Designing a nanobody against a DUF7352 domain

The target, a DUF7352 domain-containing protein from Oceanospirillaceae: MNAIHKYRLEVSDSTNTLQLKEGYRVVRFEYLVAEKGLFMWVEEPLRADVPTCEAAFRVAMTGKPVAMSYEYLDTALDPFGPEAYHLFRVETERQVQSGPEPKLVHHQAA

The starting binder, a nanobody: QVQLQESGGGLVQPGGSLRLSCAASGRTLSPILMGWFRQAPGKGREFVASIKVITDRTDYTDSVKGRFTISRDNAKNTMYLQMNNLKPEDTATYYCARLYLLPSDGMRIFEMHWGQGTQVTVSS

Co-folded model of the target and the binder:
Amino acid sequence: MNAIHKYRLEVSDSTNTLQLKEGYRVVRFEYLVAEKGLFMWVEEPLRADVPTCEAAFRVAMTGKPVAMSYEYLDTALDPFGPEAYHLFRVETERQVQSGPEPKLVHHQAA
Amino acid sequence: QVQLQESGGGLVQPGGSLRLSCAASGRTLSPILMGWFRQAPGKGREFVASIKVITDRTDYTDSVKGRFTISRDNAKNTMYLQMNNLKPEDTATYYCARLYLLPSDGMRIFEMHWGQGTQVTVSS
């Protein structure tokens, strides 16, 4: 059983780092006008015994070179202009965080 | 290398319909995304509709949902925008676009390729 969670991402030269359940899947990347930002929707296991891991993502604009090692996931278009934002999964050297069990037994985090 | 040509624009009364076409020619790589943008006089170019090539997912700006439909014919290498129930605020130059992810000197780079534009005028 899985849930879909929404995460805000920043466009920058730095990496967006999140704690996500192992087996997660990125399902959508979109600019939300009402919230004036870029968001990623991620399908995550709800099972309490699934550990979290550190997941790293990069958002690049059109025209910026991107390393071959990054995994392309999705593109979001800016509704106010011709700009496009591209989402990548990035390999991380950071320790996988096996933190406290998420409170997802009866609730969803967003 | 890729050349995009829009057609099908024109003058139409409010409530009317138009169908735009965008034919691609030249040596054609597979794009990641195809789309339509528009630019009204004195304003910036804005997103209208897109289709993601691998998934066939379509997206629309809010002001055109339910009125515009993007589609494609891969055999003709052509993309379409069916525009119904046109309103004066739809008046703009419409551009088709293709987004490519291209190899570049050991890395990858995104490039957006644009057509020349076709005018749509909705006037009472």

The site spans target strands bearing R28, D74, L77 and the aromatic Y72, H86 and F88, plus loops around T62–Y70 and P82. The binder's CDR2 meets the charged residues, while CDR3 follows the T62–Y70 loop. Numbering is sequential along each chain, with no antibody scheme. All structures and binding effects here are computed, not measured.

What happens with I32→F in CDR1, D59→I in CDR2, and I109→D and M112→L in CDR3? The combination is computed to be strongly unfavorable, with no reliable pose. Isoleucine cannot replace D59's salt bridge to target R28, and aspartate puts a charge where I109 rests on target G63. Either could matter.

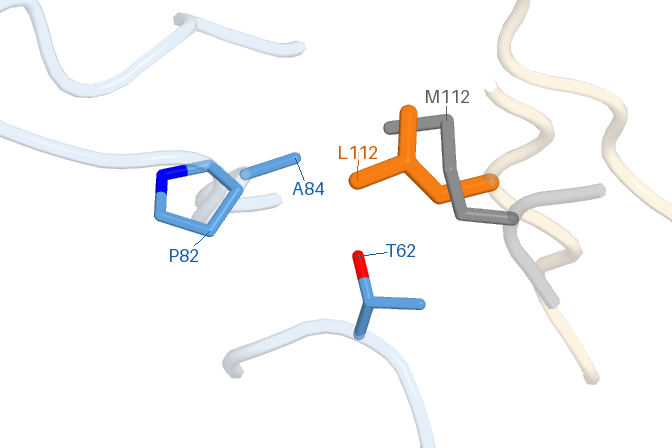
M112→L near target T62, P82 and A84, with the old side chain gray, the new one orange and target residues blue. In every panel, a dashed line is a polar contact in that particular model; a bond that most other predictions lack is treated as absent in the text.

How does R57→Q in CDR2 fare alongside M107→V and E111→Y in CDR3? The modelled interaction gets weaker. Neutral glutamine loses the salt bridge to target D74, a plausible cause. The shorter valine keeps target P65 and V66 but misses A67, while position 111 still only grazes target T62.

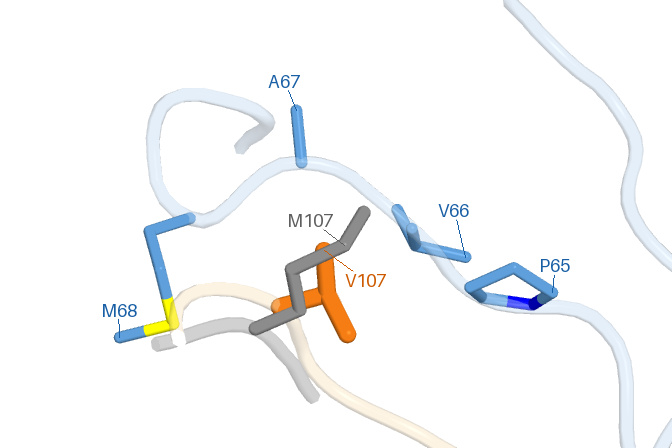
M107→V beside target P65, V66, A67 and M68.

What about R57→M, M107→I and E111→Q? The modelled interaction gets much weaker, and the binder's placement is uncertain. Methionine is long but cannot pair with target D74's charge, and isoleucine changes the shape presented to target P65–A67.

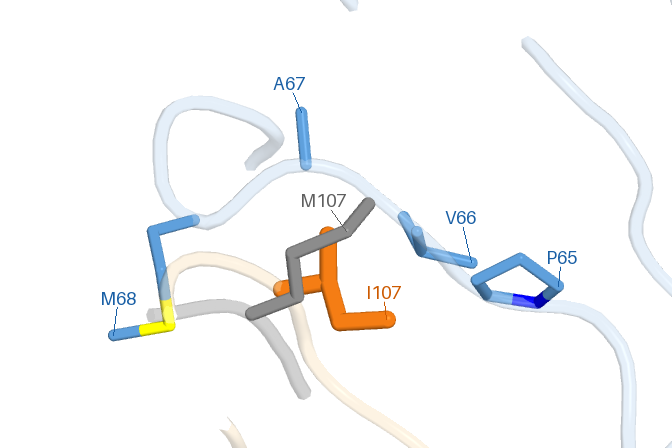
M107→I beside target P65, V66, A67 and M68.

What follows from D59→G with G106→Y, R108→K and I109→Q in CDR3? This variant is computed to be unfavorable, without a dependable pose. Glycine removes the partner of target R28. Lysine keeps R108's charge but lacks the guanidinium group suited to hydrogen bonding with the target backbone at A67 and Y70.

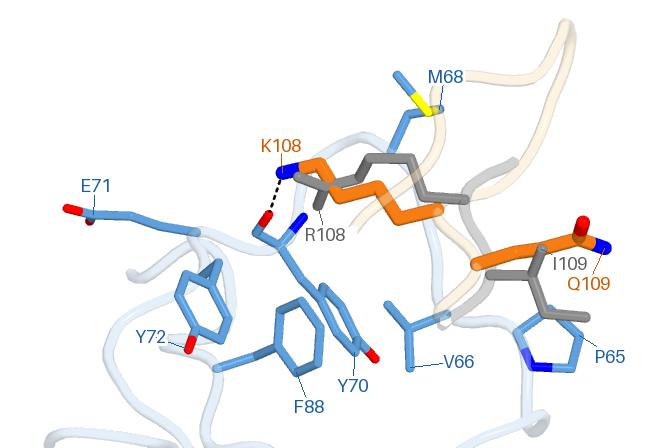
R108→K and I109→Q near target P65, V66, M68 and Y70.

Where do R57→F, L99→V in CDR3 and R108→E lead? To a far weaker modelled interaction and no settled pose. The charge facing target D74 goes, and the side chain against target T75 and H86 shortens. Glutamate also cannot donate hydrogen bonds to backbone carbonyls as arginine can.

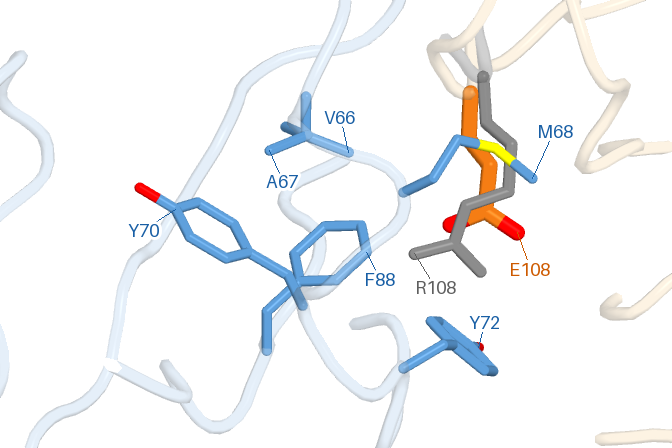
R108→E near target V66, A67, M68 and Y70.

How do R57→S, G106→A and R108→L compare? They are computed to be very unfavorable, and the pose is unresolved. Leucine could in principle suit target M68, but any benefit may be hidden by serine's inability to form the salt bridge to target D74.

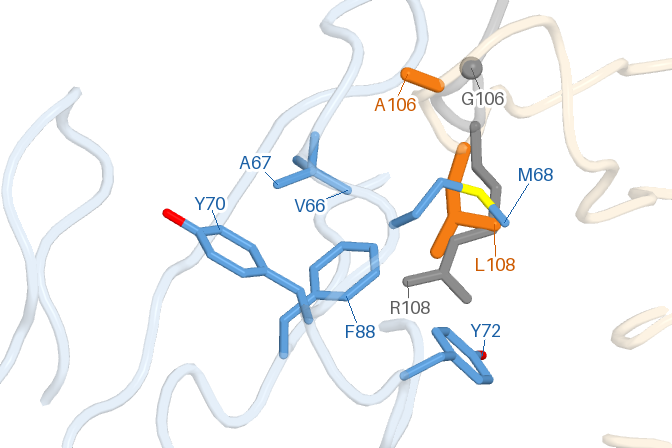
R108→L and G106→A near target V66, M68 and Y70.

What do P103→Y, R108→M and M112→F, all in CDR3, do? The modelled interaction gets stronger, and this variant becomes the current lead. Y103 reaches target M68, where proline had no lasting contact. M108 gives up arginine's hydrogen bonds to target A67 and Y70, keeps the backbone bond to V66, and nestles against M68, Y70 and F88. F112 settles on target A84, which methionine only brushed, and binder G106 gains a backbone hydrogen bond to target M68. Fuller nonpolar packing probably helps, though no substitution is isolated.

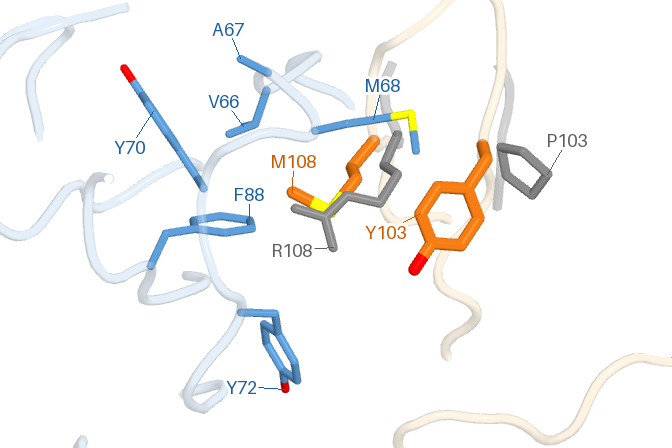
R108→M and P103→Y near target M68, Y70 and F88.

Starting from this lead, what comes of R57→V, D59→P and F110→Y in CDR3? The modelled interaction weakens sharply. Both salt bridges, to target D74 and R28, disappear. Y110 still sits against target T62, Y72, H86 and F88, but the backbone hydrogen bonds from binder 110 to target G63 and binder 106 to target M68 are lost. New contacts with target F29, T75 and L77 apparently do not compensate.

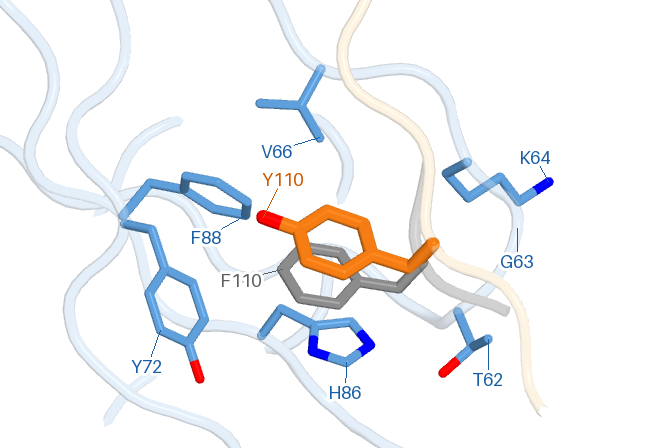
F110→Y among target T62, G63, Y72, H86 and F88, with the old binder overlaid on the new pose.

What is the effect of I54→A in CDR2 with I109→T and E111→Y? The set is computed to be favorable and is carried forward. The contacts do not explain why: position 54 stays clear of the target, T109 keeps target G63 but loses P65, and Y111 only skims target T62.

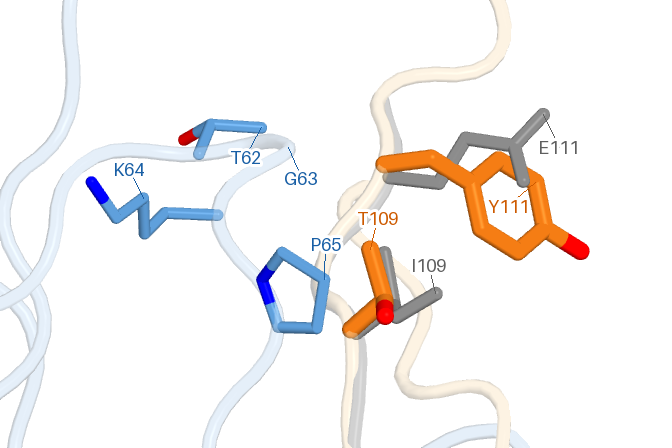
I109→T and E111→Y beside target T62, G63, K64 and P65.

What about P31→L in CDR1 with D105→G and M107→L in CDR3? The modelled interaction is essentially unchanged, so the current lead stays. Positions 31 and 105 make no lasting contact before or after. L107 keeps only target P65, suggesting that methionine's reach to V66 and A67 is dispensable.

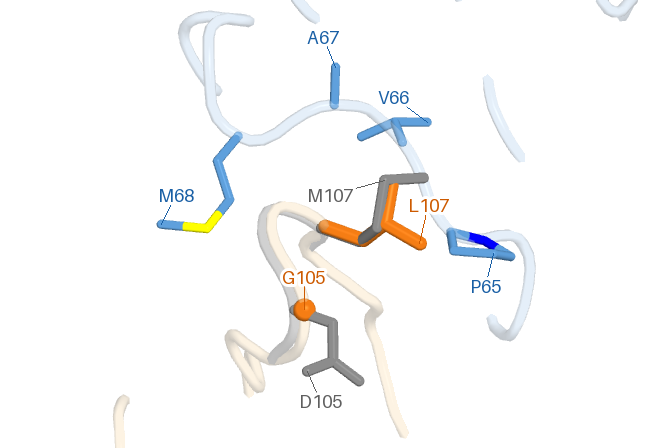
M107→L and D105→G near target P65, V66, A67 and M68.

How do L29→V and P31→L in CDR1 fare with Y103→I and M108→R? Together they are computed to be unfavorable. The CDR1 positions remain out of contact, and I103 still touches target M68. Arginine regains its hydrogen bonds to target A67 and Y70, but packing on V66 and Y70 is lost, as is binder G106's bond to target M68. This hints that a snug fit matters more here than extra polar bonds.

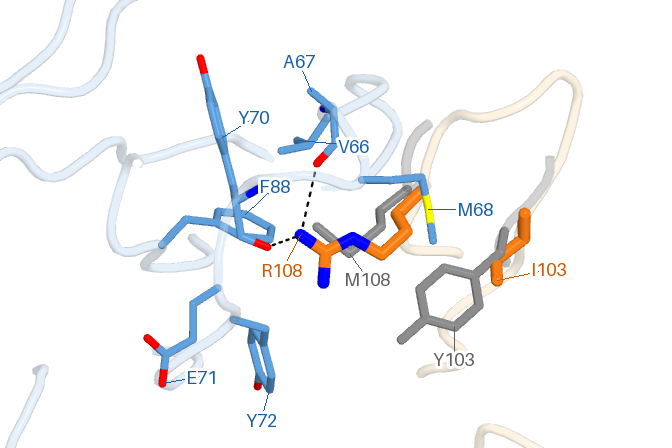
M108→R and Y103→I near target V66, M68, Y70 and F88.

What results from L29→N, Y103→W, G106→Y and F112→Y? A much weaker modelled interaction. Contacts with target M68 and A84 persist, though binder T109 leaves target G63. N29 now hydrogen bonds to H107 in the target's C-terminal tail, and W103 touches target L104 and H106. More contact evidently need not help, and the cause is unclear.

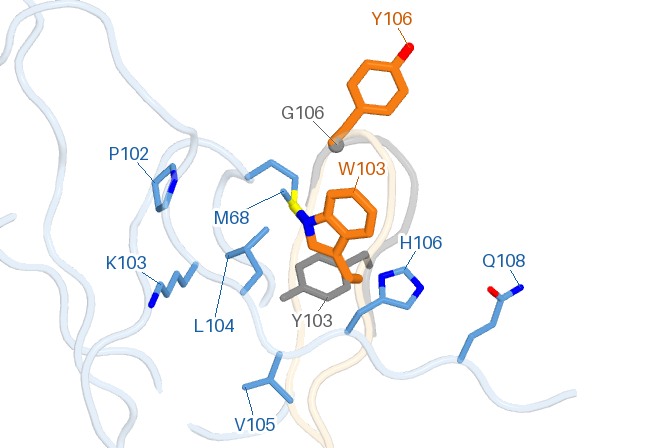
Y103→W and G106→Y near target M68, L104 and H106.

And I32→L, Y103→F, Y111→N and F112→P? These are computed to be highly unfavorable, with no trustworthy pose. Leucine reshapes the contact with target Y72. Proline removes the ring against target A84 and constrains the backbone, which might distort CDR3.

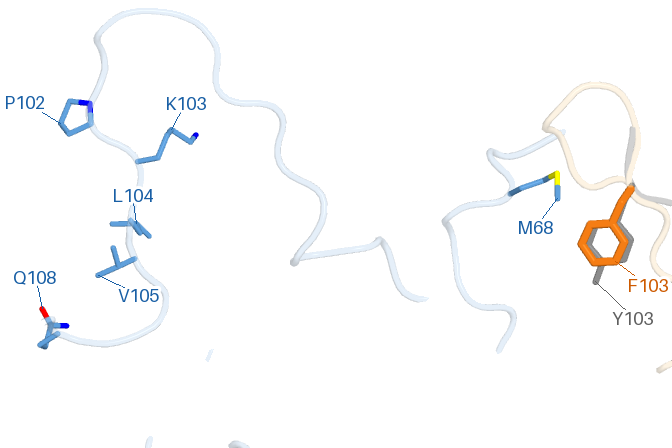
Y103→F near target M68, P102, K103 and L104.

What happens with I32→N, S50→R in CDR2, R57→Y and L99→R? The modelled interaction falls steeply, and the pose is in doubt. Polar or charged groups replace the nonpolar ones facing target Y72, T75 and H86, arginine arrives near target L77, and target D74 loses a partner. Any of these could contribute.

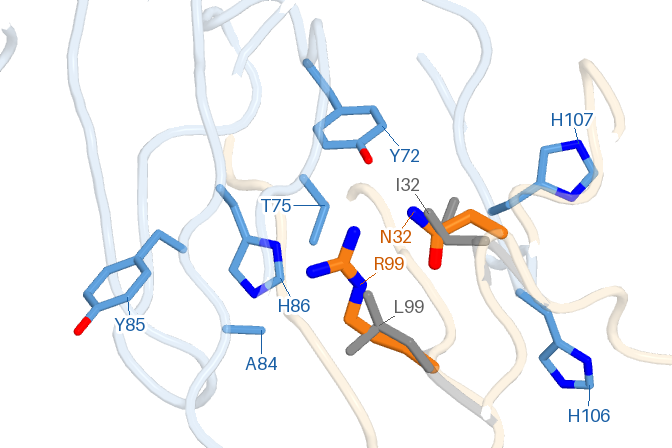
L99→R and I32→N near target Y72, T75 and H86, with the variant overlaid on the earlier design's pose.

What do S50→L, D59→T and Y100→F in CDR3 bring? The computed effect is strongly unfavorable. L50 and framework F37 gain packing on target L77, and position 100 stays out of contact. Threonine removes a like charge near target E30 but also the salt bridge to R28, which may be the greater loss.

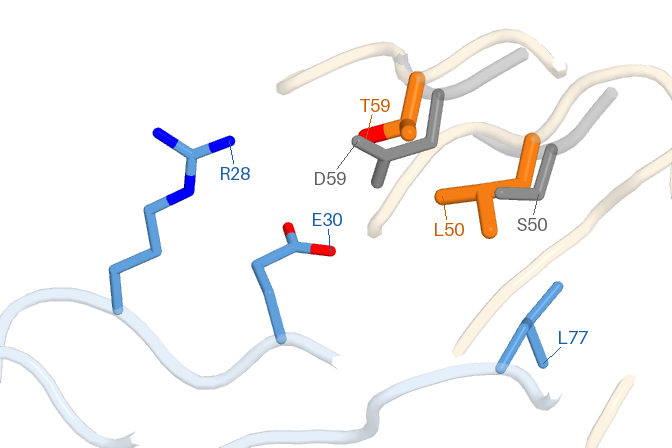
D59→T and S50→L near target R28, E30 and L77.

How do L29→E and S30→N in CDR1 fare with L101→V and M107→L in CDR3? The modelled interaction strengthens, making this the current lead. Positions 29, 30 and 101 have no lasting target contact either way, and L107 again retains only target P65, so the contacts leave the gain unexplained.

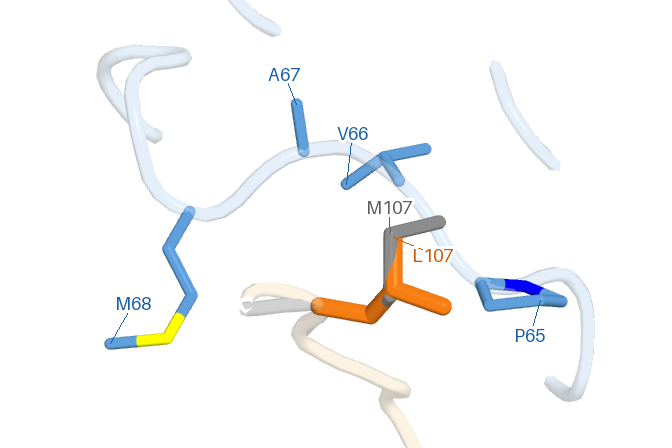
M107→L beside target P65, V66, A67 and M68.

This last variant is the best overall, with a confidently modelled interface and far stronger predicted binding than the start. It carries L29→E, S30→N, I54→A, L101→V, P103→Y, M107→L, R108→M, I109→T, E111→Y and M112→F.

Its sequence: QVQLQESGGGLVQPGGSLRLSCAASGRTENPILMGWFRQAPGKGREFVASIKVATDRTDYTDSVKGRFTISRDNAKNTMYLQMNNLKPEDTATYYCARLYVLYSDGLMTFYFHWGQGTQVTVSS

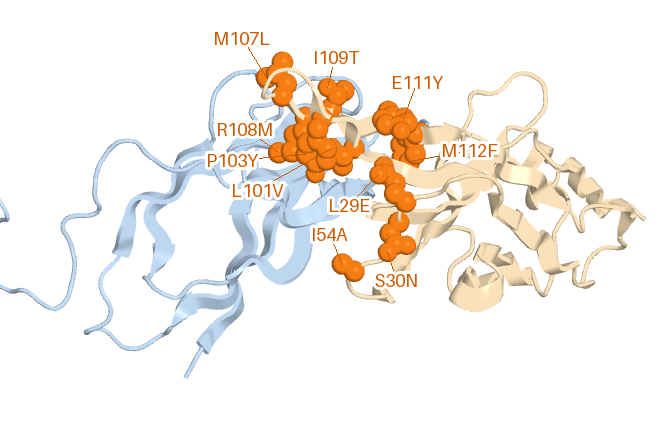
The final complex, with the target pale blue, the binder pale orange and side chains that differ from the start as orange spheres.

The predictions favor a binder with complementary charges in CDR2: K52 and R57 facing target D74, and D59 facing target R28. Every variant replacing R57 or D59 is computed to be unfavorable, though always alongside other substitutions.

In CDR3, they favor flexible, nonpolar M108 against target V66, M68, Y70 and F88, and aromatic rings at 103, 110 and 112 against target M68, the Y72–H86–F88 cluster and A84, respectively. Backbone hydrogen bonds from binder 106, 108 and 110 to target M68, V66 and G63 hold the loop. Binder I32 and L99, with framework F37, F47 and W114, supply further nonpolar packing, while 107 accepts leucine and 109 threonine. The predictions argue against giving up salt bridges for packing, placing polar groups on the nonpolar contacts, or adding bulk that reaches the target's tail.